Mutations in a minibinder directed at a TrkA family protein

Target, a TrkA family protein from Eubacteriales (possibly a single domain): MKIGIAGGREEADYLIGLLMKDKHRLIVINDDRTYCEHLAAEYDKISVVYGNPGSEEVLSDAGIRGADVMIALSGKDADNLEICQMAKQMFSVRKTVCMVKNPGNVEIFKELGIDQVISPVHILAQYLTQSS

Starting minibinder, 69 residues: MRRIIYLIRIIRLLAQLAIRVLRKGATPENLKKVRDIAQLIADVSDMLERAIENYENGYDPDGEPEYLR

Here is the predicted structure of the unmutated complex.
């Protein structure tokens, strides 16, 4: 698959490491230059683009058009909304996935067409309150 | 400029969603959803304000990607 990974740090590290085990084309877009340099040094077979993943020019130059998945991992829910909306609406990405810090945004983002919305707090709460 | 237009579109979509939620009734659950939507609108408006300032100043820090690989 062709997979865009926008934003994040430790979340992105784990996900990239996991996805590198399969044959995927990974395009990593991040606005932290030091982190991008770390990724470029650590991985030979991924594309690393330094820039704002909410920017049309950055996404265009990163080659995200027609990707199978965009994963938005920024720490700000509104940034992830912009990233996913732009990826789907302007770049024809097939599936958008994002994290949200506010569990209340899960349903809101789904209503706005984000294909998968993940709230770590919501998932944790489900495990803690799960009944047999 | 296109980012500015797109951010305005996101604000419009959020506002339309808030209206739909309120049309279902002003229950405590729906009012909480509207408050969450209002916070998102505020956050996207901050993004929009910054984008307009950059455009008016002829400065676009988001526009030039740099390949590191």
């Amino acid at each position: 698959m062709k997979i865009g990974i926008a934003g994040g740090r430790e979340e992105a590290d784990y996900l990239i490491g996991l996805l590198m085990k399969d044959k995927h084309r990974l395009i990593v877009i991040n606005d932290d230059r030091t982190y991008c340099e770390h990724l470029a040094a650590e991985y030979d077979k991924i594309s690393v683009v330094y820039g704002n993943p909410g920017s049309e020019e950055v996404l265009s130059d990163a080659g995200i058009r027609g990707a199978d998945v965009m994963i938005a991992l920024s720490g700000k829910d509104a940034d992830n909304l912009e990233i996913c909306q732009m990826a789907k609406q302007m770049f024809s990405v097939r599936k958008t996935v994002c994290m949200v810090k506010n569990p209340g945004n899960v349903e809101i983002f789904k209503e706005l067409g984000i294909d998968q919305v993940i709230s770590p707090v919501h998932i944790l709460a489900q495990y803690l309150t799960q009944s047999s | 400029m296109r980012r500015i237009i797109y951010l305005i579109r996101i604000i419009r979509l959020l506002a339309q969603l808030a209206i739909r939620v309120l049309r279902k009734g002003a229950t405590p659950e729906n009012l909480k959803k509207v408050r969450d939507i209002a916070q998102l609108i505020a956050d996207v408006s901050d993004m929009l304000e910054r984008a307009i300032e950059n455009y008016e100043n002829g400065y676009d820090p988001d526009g030039e990607p740099e390949y590191l690989r």

Two binder helices lie across a target surface that runs from Leu81, Glu82 and Met86 to Ile108 and Leu112. A binder loop then passes target Asn52, and a short terminal strand pairs with the target strand bearing Val48 and Tyr50. All structures and binding changes described here are computed, not measured at the bench. Each mutant is compared with the parent sequence, the best design up to that point.

1. When R3I+R69A is applied, binding is predicted to weaken greatly. Binder Arg3, in the first helix, forms a salt bridge with target Glu82, which isoleucine only grazes. At the binder's C-terminus, Ala69 rests against target Ala40 and Val48, where arginine made only glancing contacts. The lost charge pair is the likelier cause.

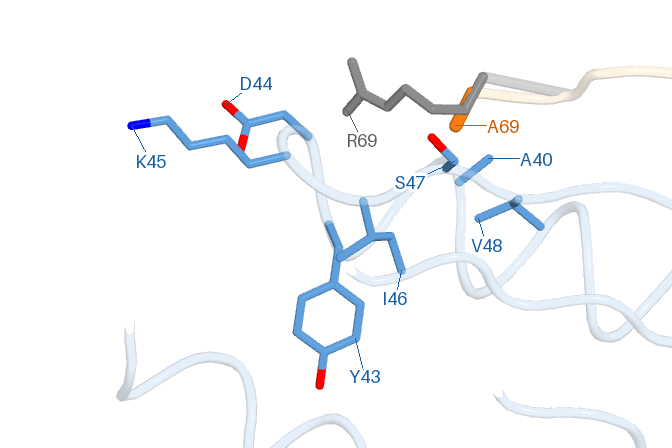
R69A near target Ala40, Asp44 and Val48, with the old side chain in gray, the new one in orange and target residues in blue. Throughout, dashed lines are the polar contacts of just the one model drawn; the description keeps to bonds found in a majority of the models.

2. L7E+L14Y is likely detrimental to binding, relative to the parent sequence. In the binder's first helix, Leu7 lies against target Glu82, so glutamate here brings two negative charges together. Tyr14 retains the leucine's contacts with target Leu81 and Leu112. Repulsion is a plausible explanation, though the larger ring may contribute.

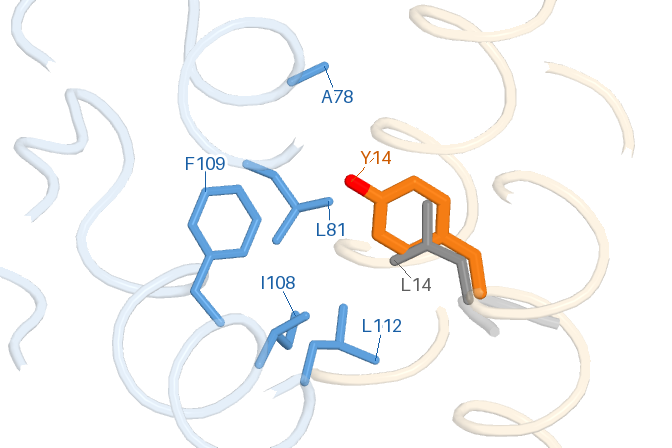
L14Y among target Leu81, Ile108 and Leu112.

3. Benchmarked against the parent sequence, R3T+D36H ranks far lower for predicted binding. Binder Thr3 is too short and lacks the charge to bridge to target Glu82. In the second helix, His36 trades the aspartate's hydrogen bond to target Asn102 for contact with Gly104. Either polar loss could matter.

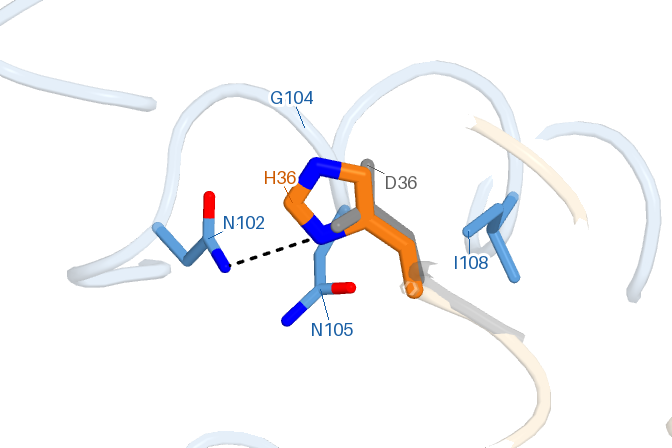
D36H beside target Asn102 and Gly104.

4. In terms of predicted binding, D36H+I37L+L68V is a step backward. Binder His36 again forfeits the bond to target Asn102, while Leu37 meets target Ile108 as isoleucine did. On the binder strand, Val68 keeps the backbone pairing with target Val48 and gains Ala40, but falls short of Tyr50. The lost hydrogen bond and reduced reach are both suspects.

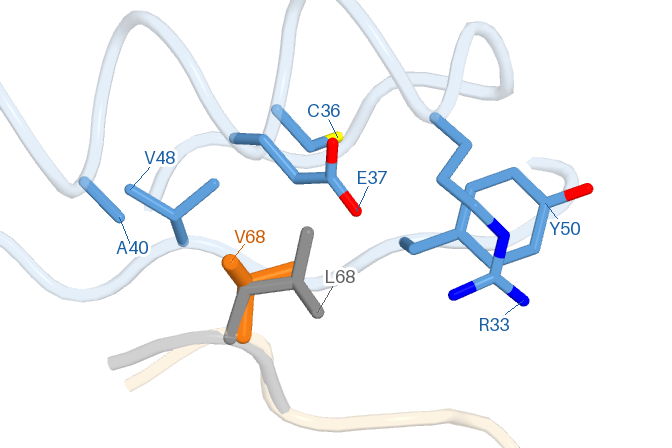
L68V among target Cys36, Glu37, Ala40, Val48 and Tyr50.

5. With L13V+L17F+E66K, the modelled interaction should weaken. In the binder's first helix, Val13 remains peripheral and Phe17 preserves contact with target Ile108 and Glu111. The strand changes more: Glu66 has a salt bridge to target Arg33 and a backbone bond to Tyr50, and lysine keeps neither, merely brushing Glu57. Charge reversal probably dislodges this part of the strand.

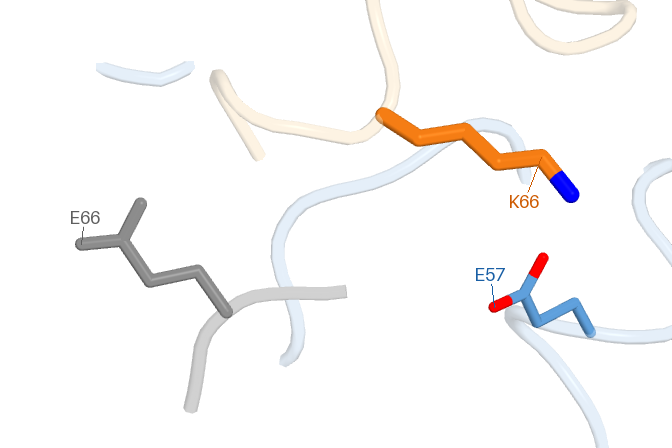
E66K near target Glu57, with the old binder laid onto the new pose.

6. R3M+K33E+R69T is expected to harm binding. Binder Met3 gives up the salt bridge to target Glu82, and Glu33, in the second helix, gives up the one to target Glu107, touching Ile108 instead. Binder Thr69 gains hydrogen bonds to the target backbone at Ile46 and Val48, apparently without making up the difference.

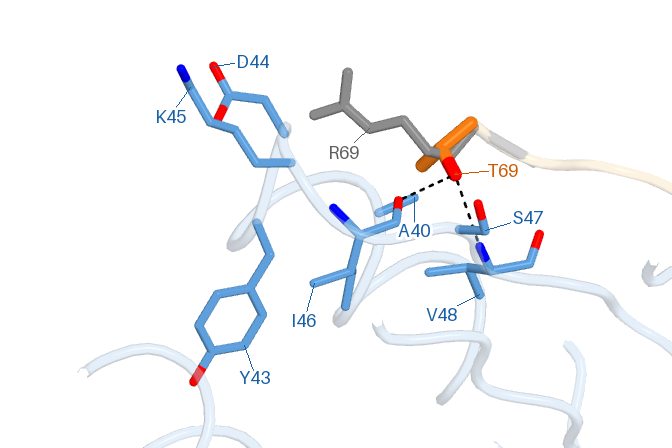
R69T beside target Ala40, Ile46 and Val48.

7. Against the parent sequence, L7A+D62N ranks lower for predicted binding. Binder Ala7 is too small to maintain contact with target Glu82. In the binder loop, Asn62 still touches target Asn52 but loses the aspartate's hydrogen bonds to that residue and to Ser55. Both mutations thin the interface, and their effects cannot be separated.

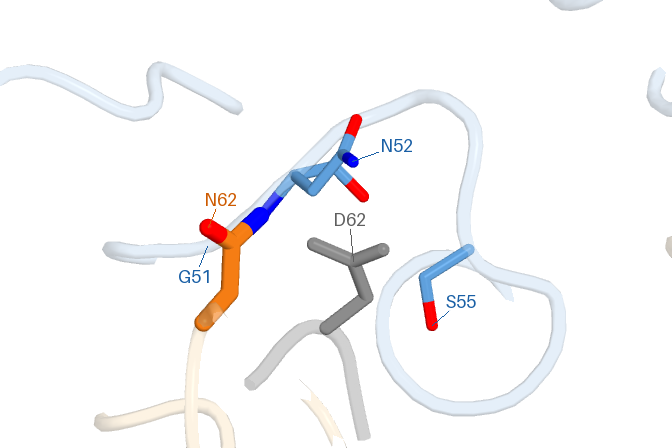
D62N beside target Asn52 and Ser55.

8. For predicted binding, L14E+L40V+M47T is a large step backward. In the parent sequence, binder Leu14 covers target Leu81 and Leu112, Leu40 covers Asn105, Ile108 and Phe109, and Met47 meets Ala78 and Glu82. The mutant cannot be placed reliably, so its contacts are unknown. Charging one hydrophobic side chain while shortening the others plausibly dismantles the helical contact.

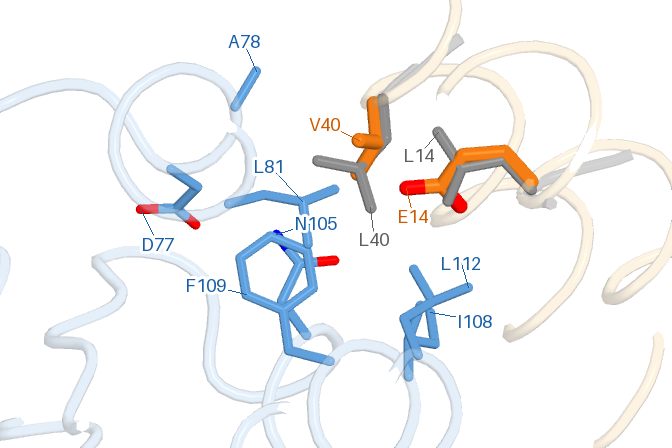
L40V and L14E, shown with target Leu81, Ile108, Phe109 and Leu112.

9. When L7F+I37T+L40I is applied, modelled binding should weaken sharply. Binder Phe7 and Ile40 keep their predecessors' partners, but the smaller, polar Thr37 nearly loses target Ile108. Binder Ile10 and Leu14 also come away from target Leu81. The altered shapes may disturb how both helices sit, although the contacts only partly explain so large a loss.

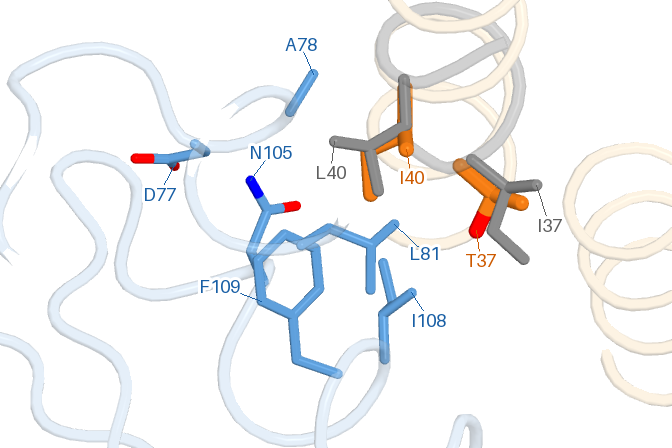
L40I and I37T near target Asn105, Ile108 and Phe109.

10. D62E+L68I is likely neutral for binding. Binder Glu62 keeps the hydrogen bond to target Asn52, though the backbone bond to Ser55 goes. Ile68 preserves the strand pairing and contacts with target Cys36, Glu37 and Tyr50, adding Ala40 and Val48. Both substitutions conserve the essential chemistry, but with no advantage the parent sequence stays.

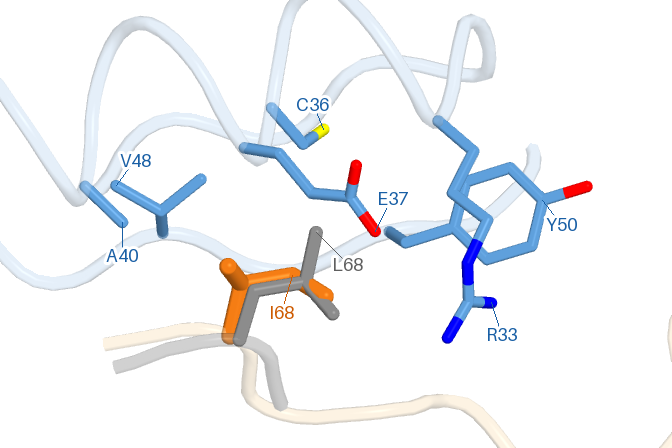
L68I among target Cys36, Glu37, Ala40, Val48 and Tyr50.

11. Compared with the parent sequence, L14F+L68Q ranks lower for predicted binding. Binder Phe14 adds target Ile108 to the leucine's contacts. Gln68, however, has no stable hold on the target, even through its backbone, and binder Asp62 releases target Asn52. A polar amide seems poorly suited to the niche beside target Cys36 and Tyr50.

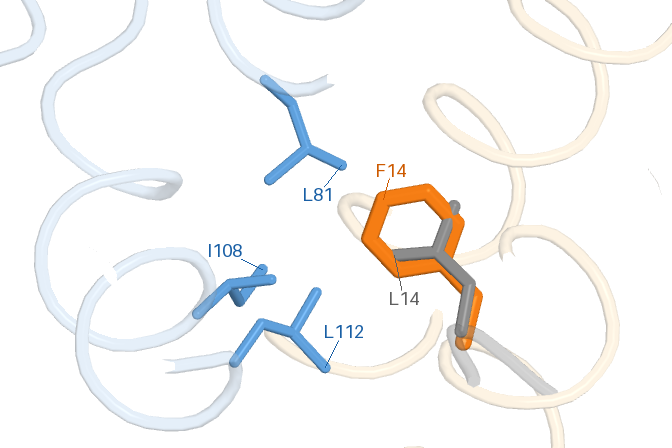
L14F among target Leu81, Ile108 and Leu112.

12. In predicted binding, D43I+E66Q is a setback. In the binder's second helix, Ile43 settles against target Ala78, which aspartate only skimmed. Gln66 keeps the backbone bond to target Tyr50 but cannot form the salt bridge with Arg33, and neighbouring binder Tyr67 lets go of target Asp61. This points to a role for the charge at position 66.

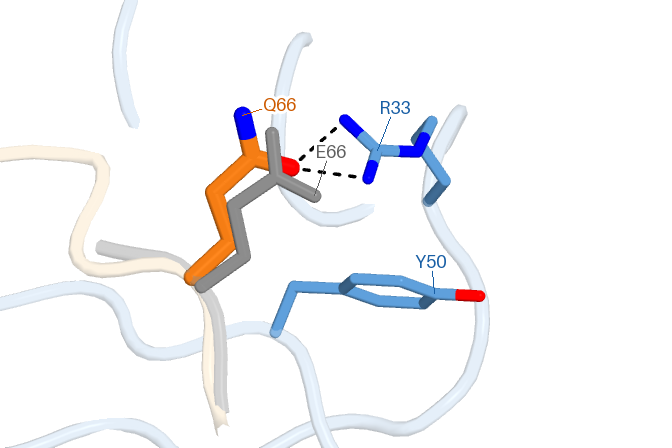
E66Q beside target Arg33 and Tyr50.

13. With Y6V+K33M+R69K, the modelled interaction should strengthen. In the first helix, binder Val6 still meets target Gln85, Met86 and Met90, without the tyrosine's hydrogen bond or its contact with Gln89. Met33 exchanges the salt bridge for nonpolar contact with target Glu107 and Ile108. Lys69 hydrogen-bonds to the target backbone at Ala40 and Tyr43 and pairs with Asp44. A better-anchored terminus may help, but credit belongs to the combination, which becomes the parent sequence.

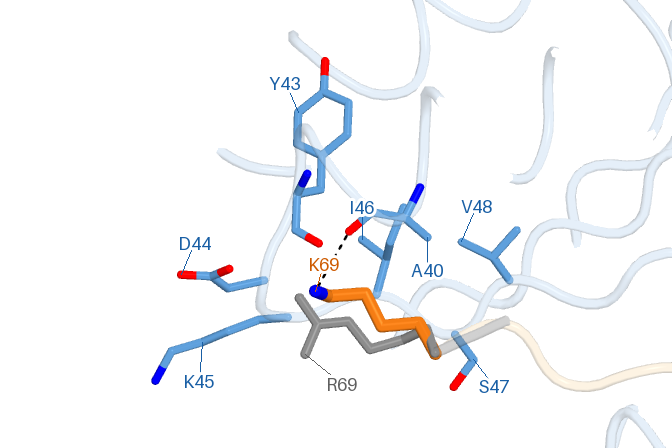
R69K beside target Ala40, Tyr43, Asp44 and Val48.

14. M1Y+L17M+M47K is likely detrimental relative to the new parent sequence. Binder Tyr1 loses the N-terminal backbone bond to target Glu56, while Met17 adds contact with Leu112. Lys47 forms salt bridges with target Asp79 and Glu82 but leaves Ala78, and binder Ile10 slips off Glu82. Exposed salt bridges, which compete with water, may not repay the lost packing.

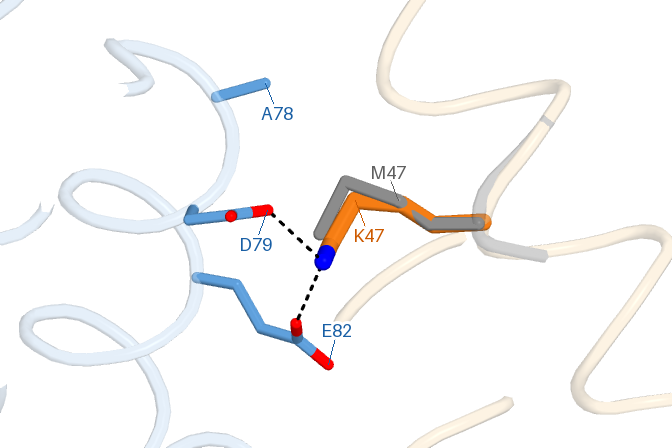
M47K near target Ala78, Asp79 and Glu82.

15. Benchmarked against the parent sequence, P65H+Y67V ranks higher for predicted binding. In the binder loop, His65 keeps the proline's contacts with target Val58 and Asp61, adds Val49 and Glu57, and hydrogen-bonds to Asp61. Val67 largely withdraws, giving up the tyrosine's bonds to the target backbone, and binder Lys69 loses its bridge to target Asp44. Histidine appears to take over the tyrosine's role, though neither mutation is tested alone. Both join the parent sequence.

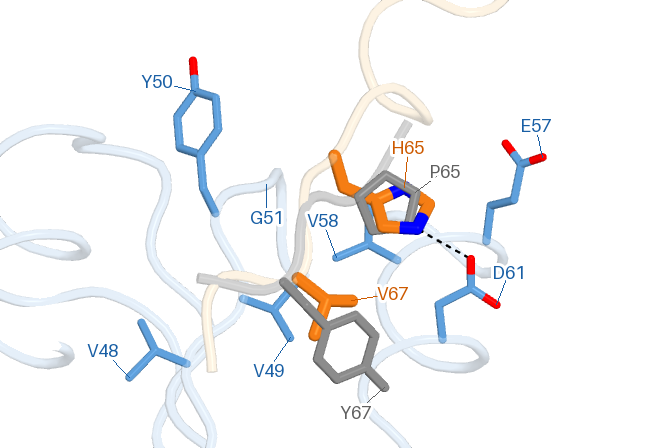
P65H and Y67V near target Val49, Glu57, Val58 and Asp61.

16. In terms of predicted binding, L14F+L40A+E66F is a major step backward. Binder Phe14 spreads onto target Leu81, Ile108 and Phe109, but Ala40 loses the leucine's hold on Asn105, Ile108 and Phe109. Phe66 keeps its backbone bond to target Tyr50 without the Arg33 salt bridge, and binder Asp36 releases target Asn102. The ring at position 14 apparently cannot compensate for these losses.

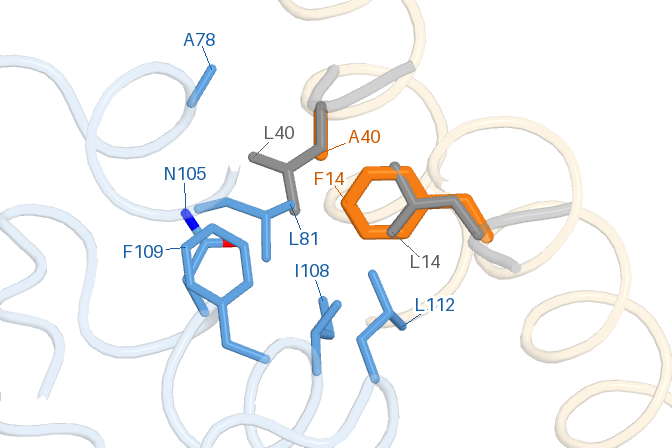
L14F and L40A among target Leu81, Asn105, Ile108 and Phe109.

17. When L13Y+R20L+G63A is applied, predicted binding should remain about the same. Binder Tyr13 touches target Leu112 as leucine did. Leu20, late in the first helix, drops the salt bridge to target Glu111, while Ala63 in the loop gains contact with Glu57. These positions seem tolerant, or their effects cancel. The parent sequence is retained.

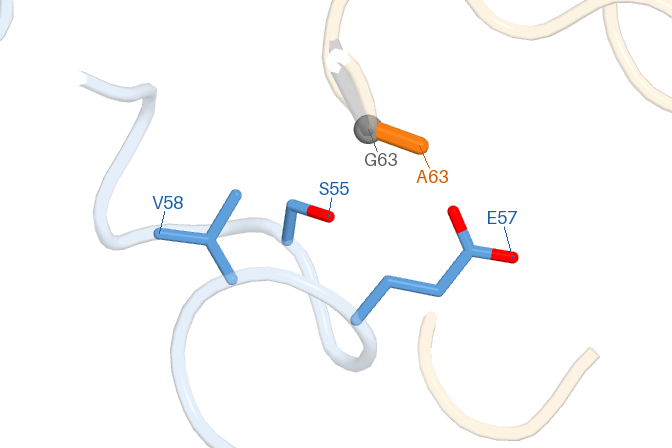
G63A near target Ser55, Glu57 and Val58.

18. R3K+I5Q is expected to be neutral for binding. Binder Lys3 preserves the salt bridge to target Glu82, hydrogen-bonds to the Gly54 backbone and touches Met86. Gln5 loses the isoleucine's contact with target Met90. Together with the losses in mutants carrying isoleucine, threonine or methionine at position 3, this suggests that positive charge is what counts there. Neither mutation is carried forward.

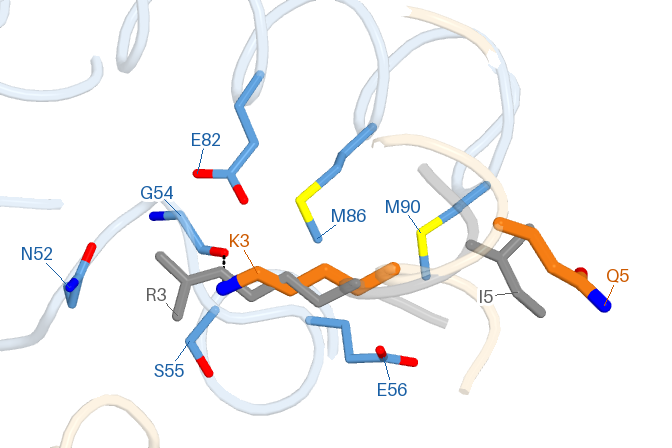
R3K and I5Q near target Gly54, Glu82, Met86 and Met90.

The best design overall carries Y6V+K33M+P65H+Y67V+R69K. Its interface is modelled with confidence, and it is predicted to bind far better than the starting design.

Final sequence: MRRIIVLIRIIRLLAQLAIRVLRKGATPENLKMVRDIAQLIADVSDMLERAIENYENGYDPDGEHEVLK

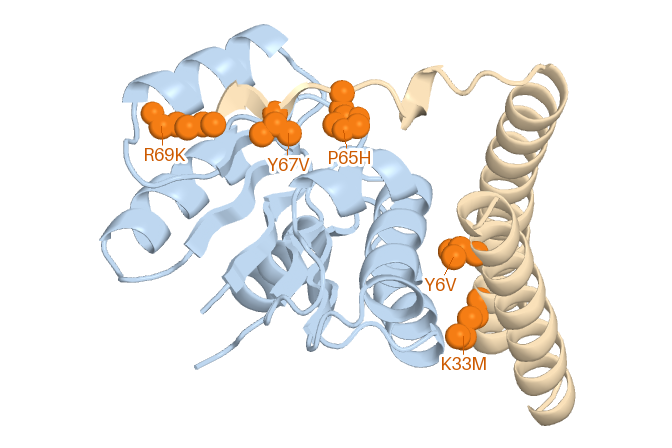
The final complex, with the target in pale blue, the binder in pale orange and side chains that differ from the start as orange spheres.

Because every mutant combines mutations, the preferences of single positions are inferred. Along the helices, the predictions favor a fitted aliphatic surface: binder Leu14, Ile37 and Leu40 over the target patch formed by Ile108, Phe109 and Leu112, and Leu7, Ile10 and Met47 around target Glu82. Every mutant that replaces Leu40 fares far worse. Valine at binder position 6 and methionine at 33 belong to a favored combination.

Among polar contacts, the predictions favor arginine or lysine at binder position 3 for target Glu82, aspartate at 36 for target Asn102, an acid at 62 for target Asn52, and glutamate at 66 for target Arg33. Around the strand, they favor backbone pairing with target Val48 and Tyr50, supported by binder His65 with Val67, leucine or isoleucine at 68, and lysine at 69.

The changes to avoid, by the same predictions, are removing the charge at binder position 3 or 66, putting an acid at 7, shrinking or reshaping Leu40, and making 68 polar. Aromatic rings at 14 and lysine at 47 can add contacts, yet appear only in mutants predicted to bind less well.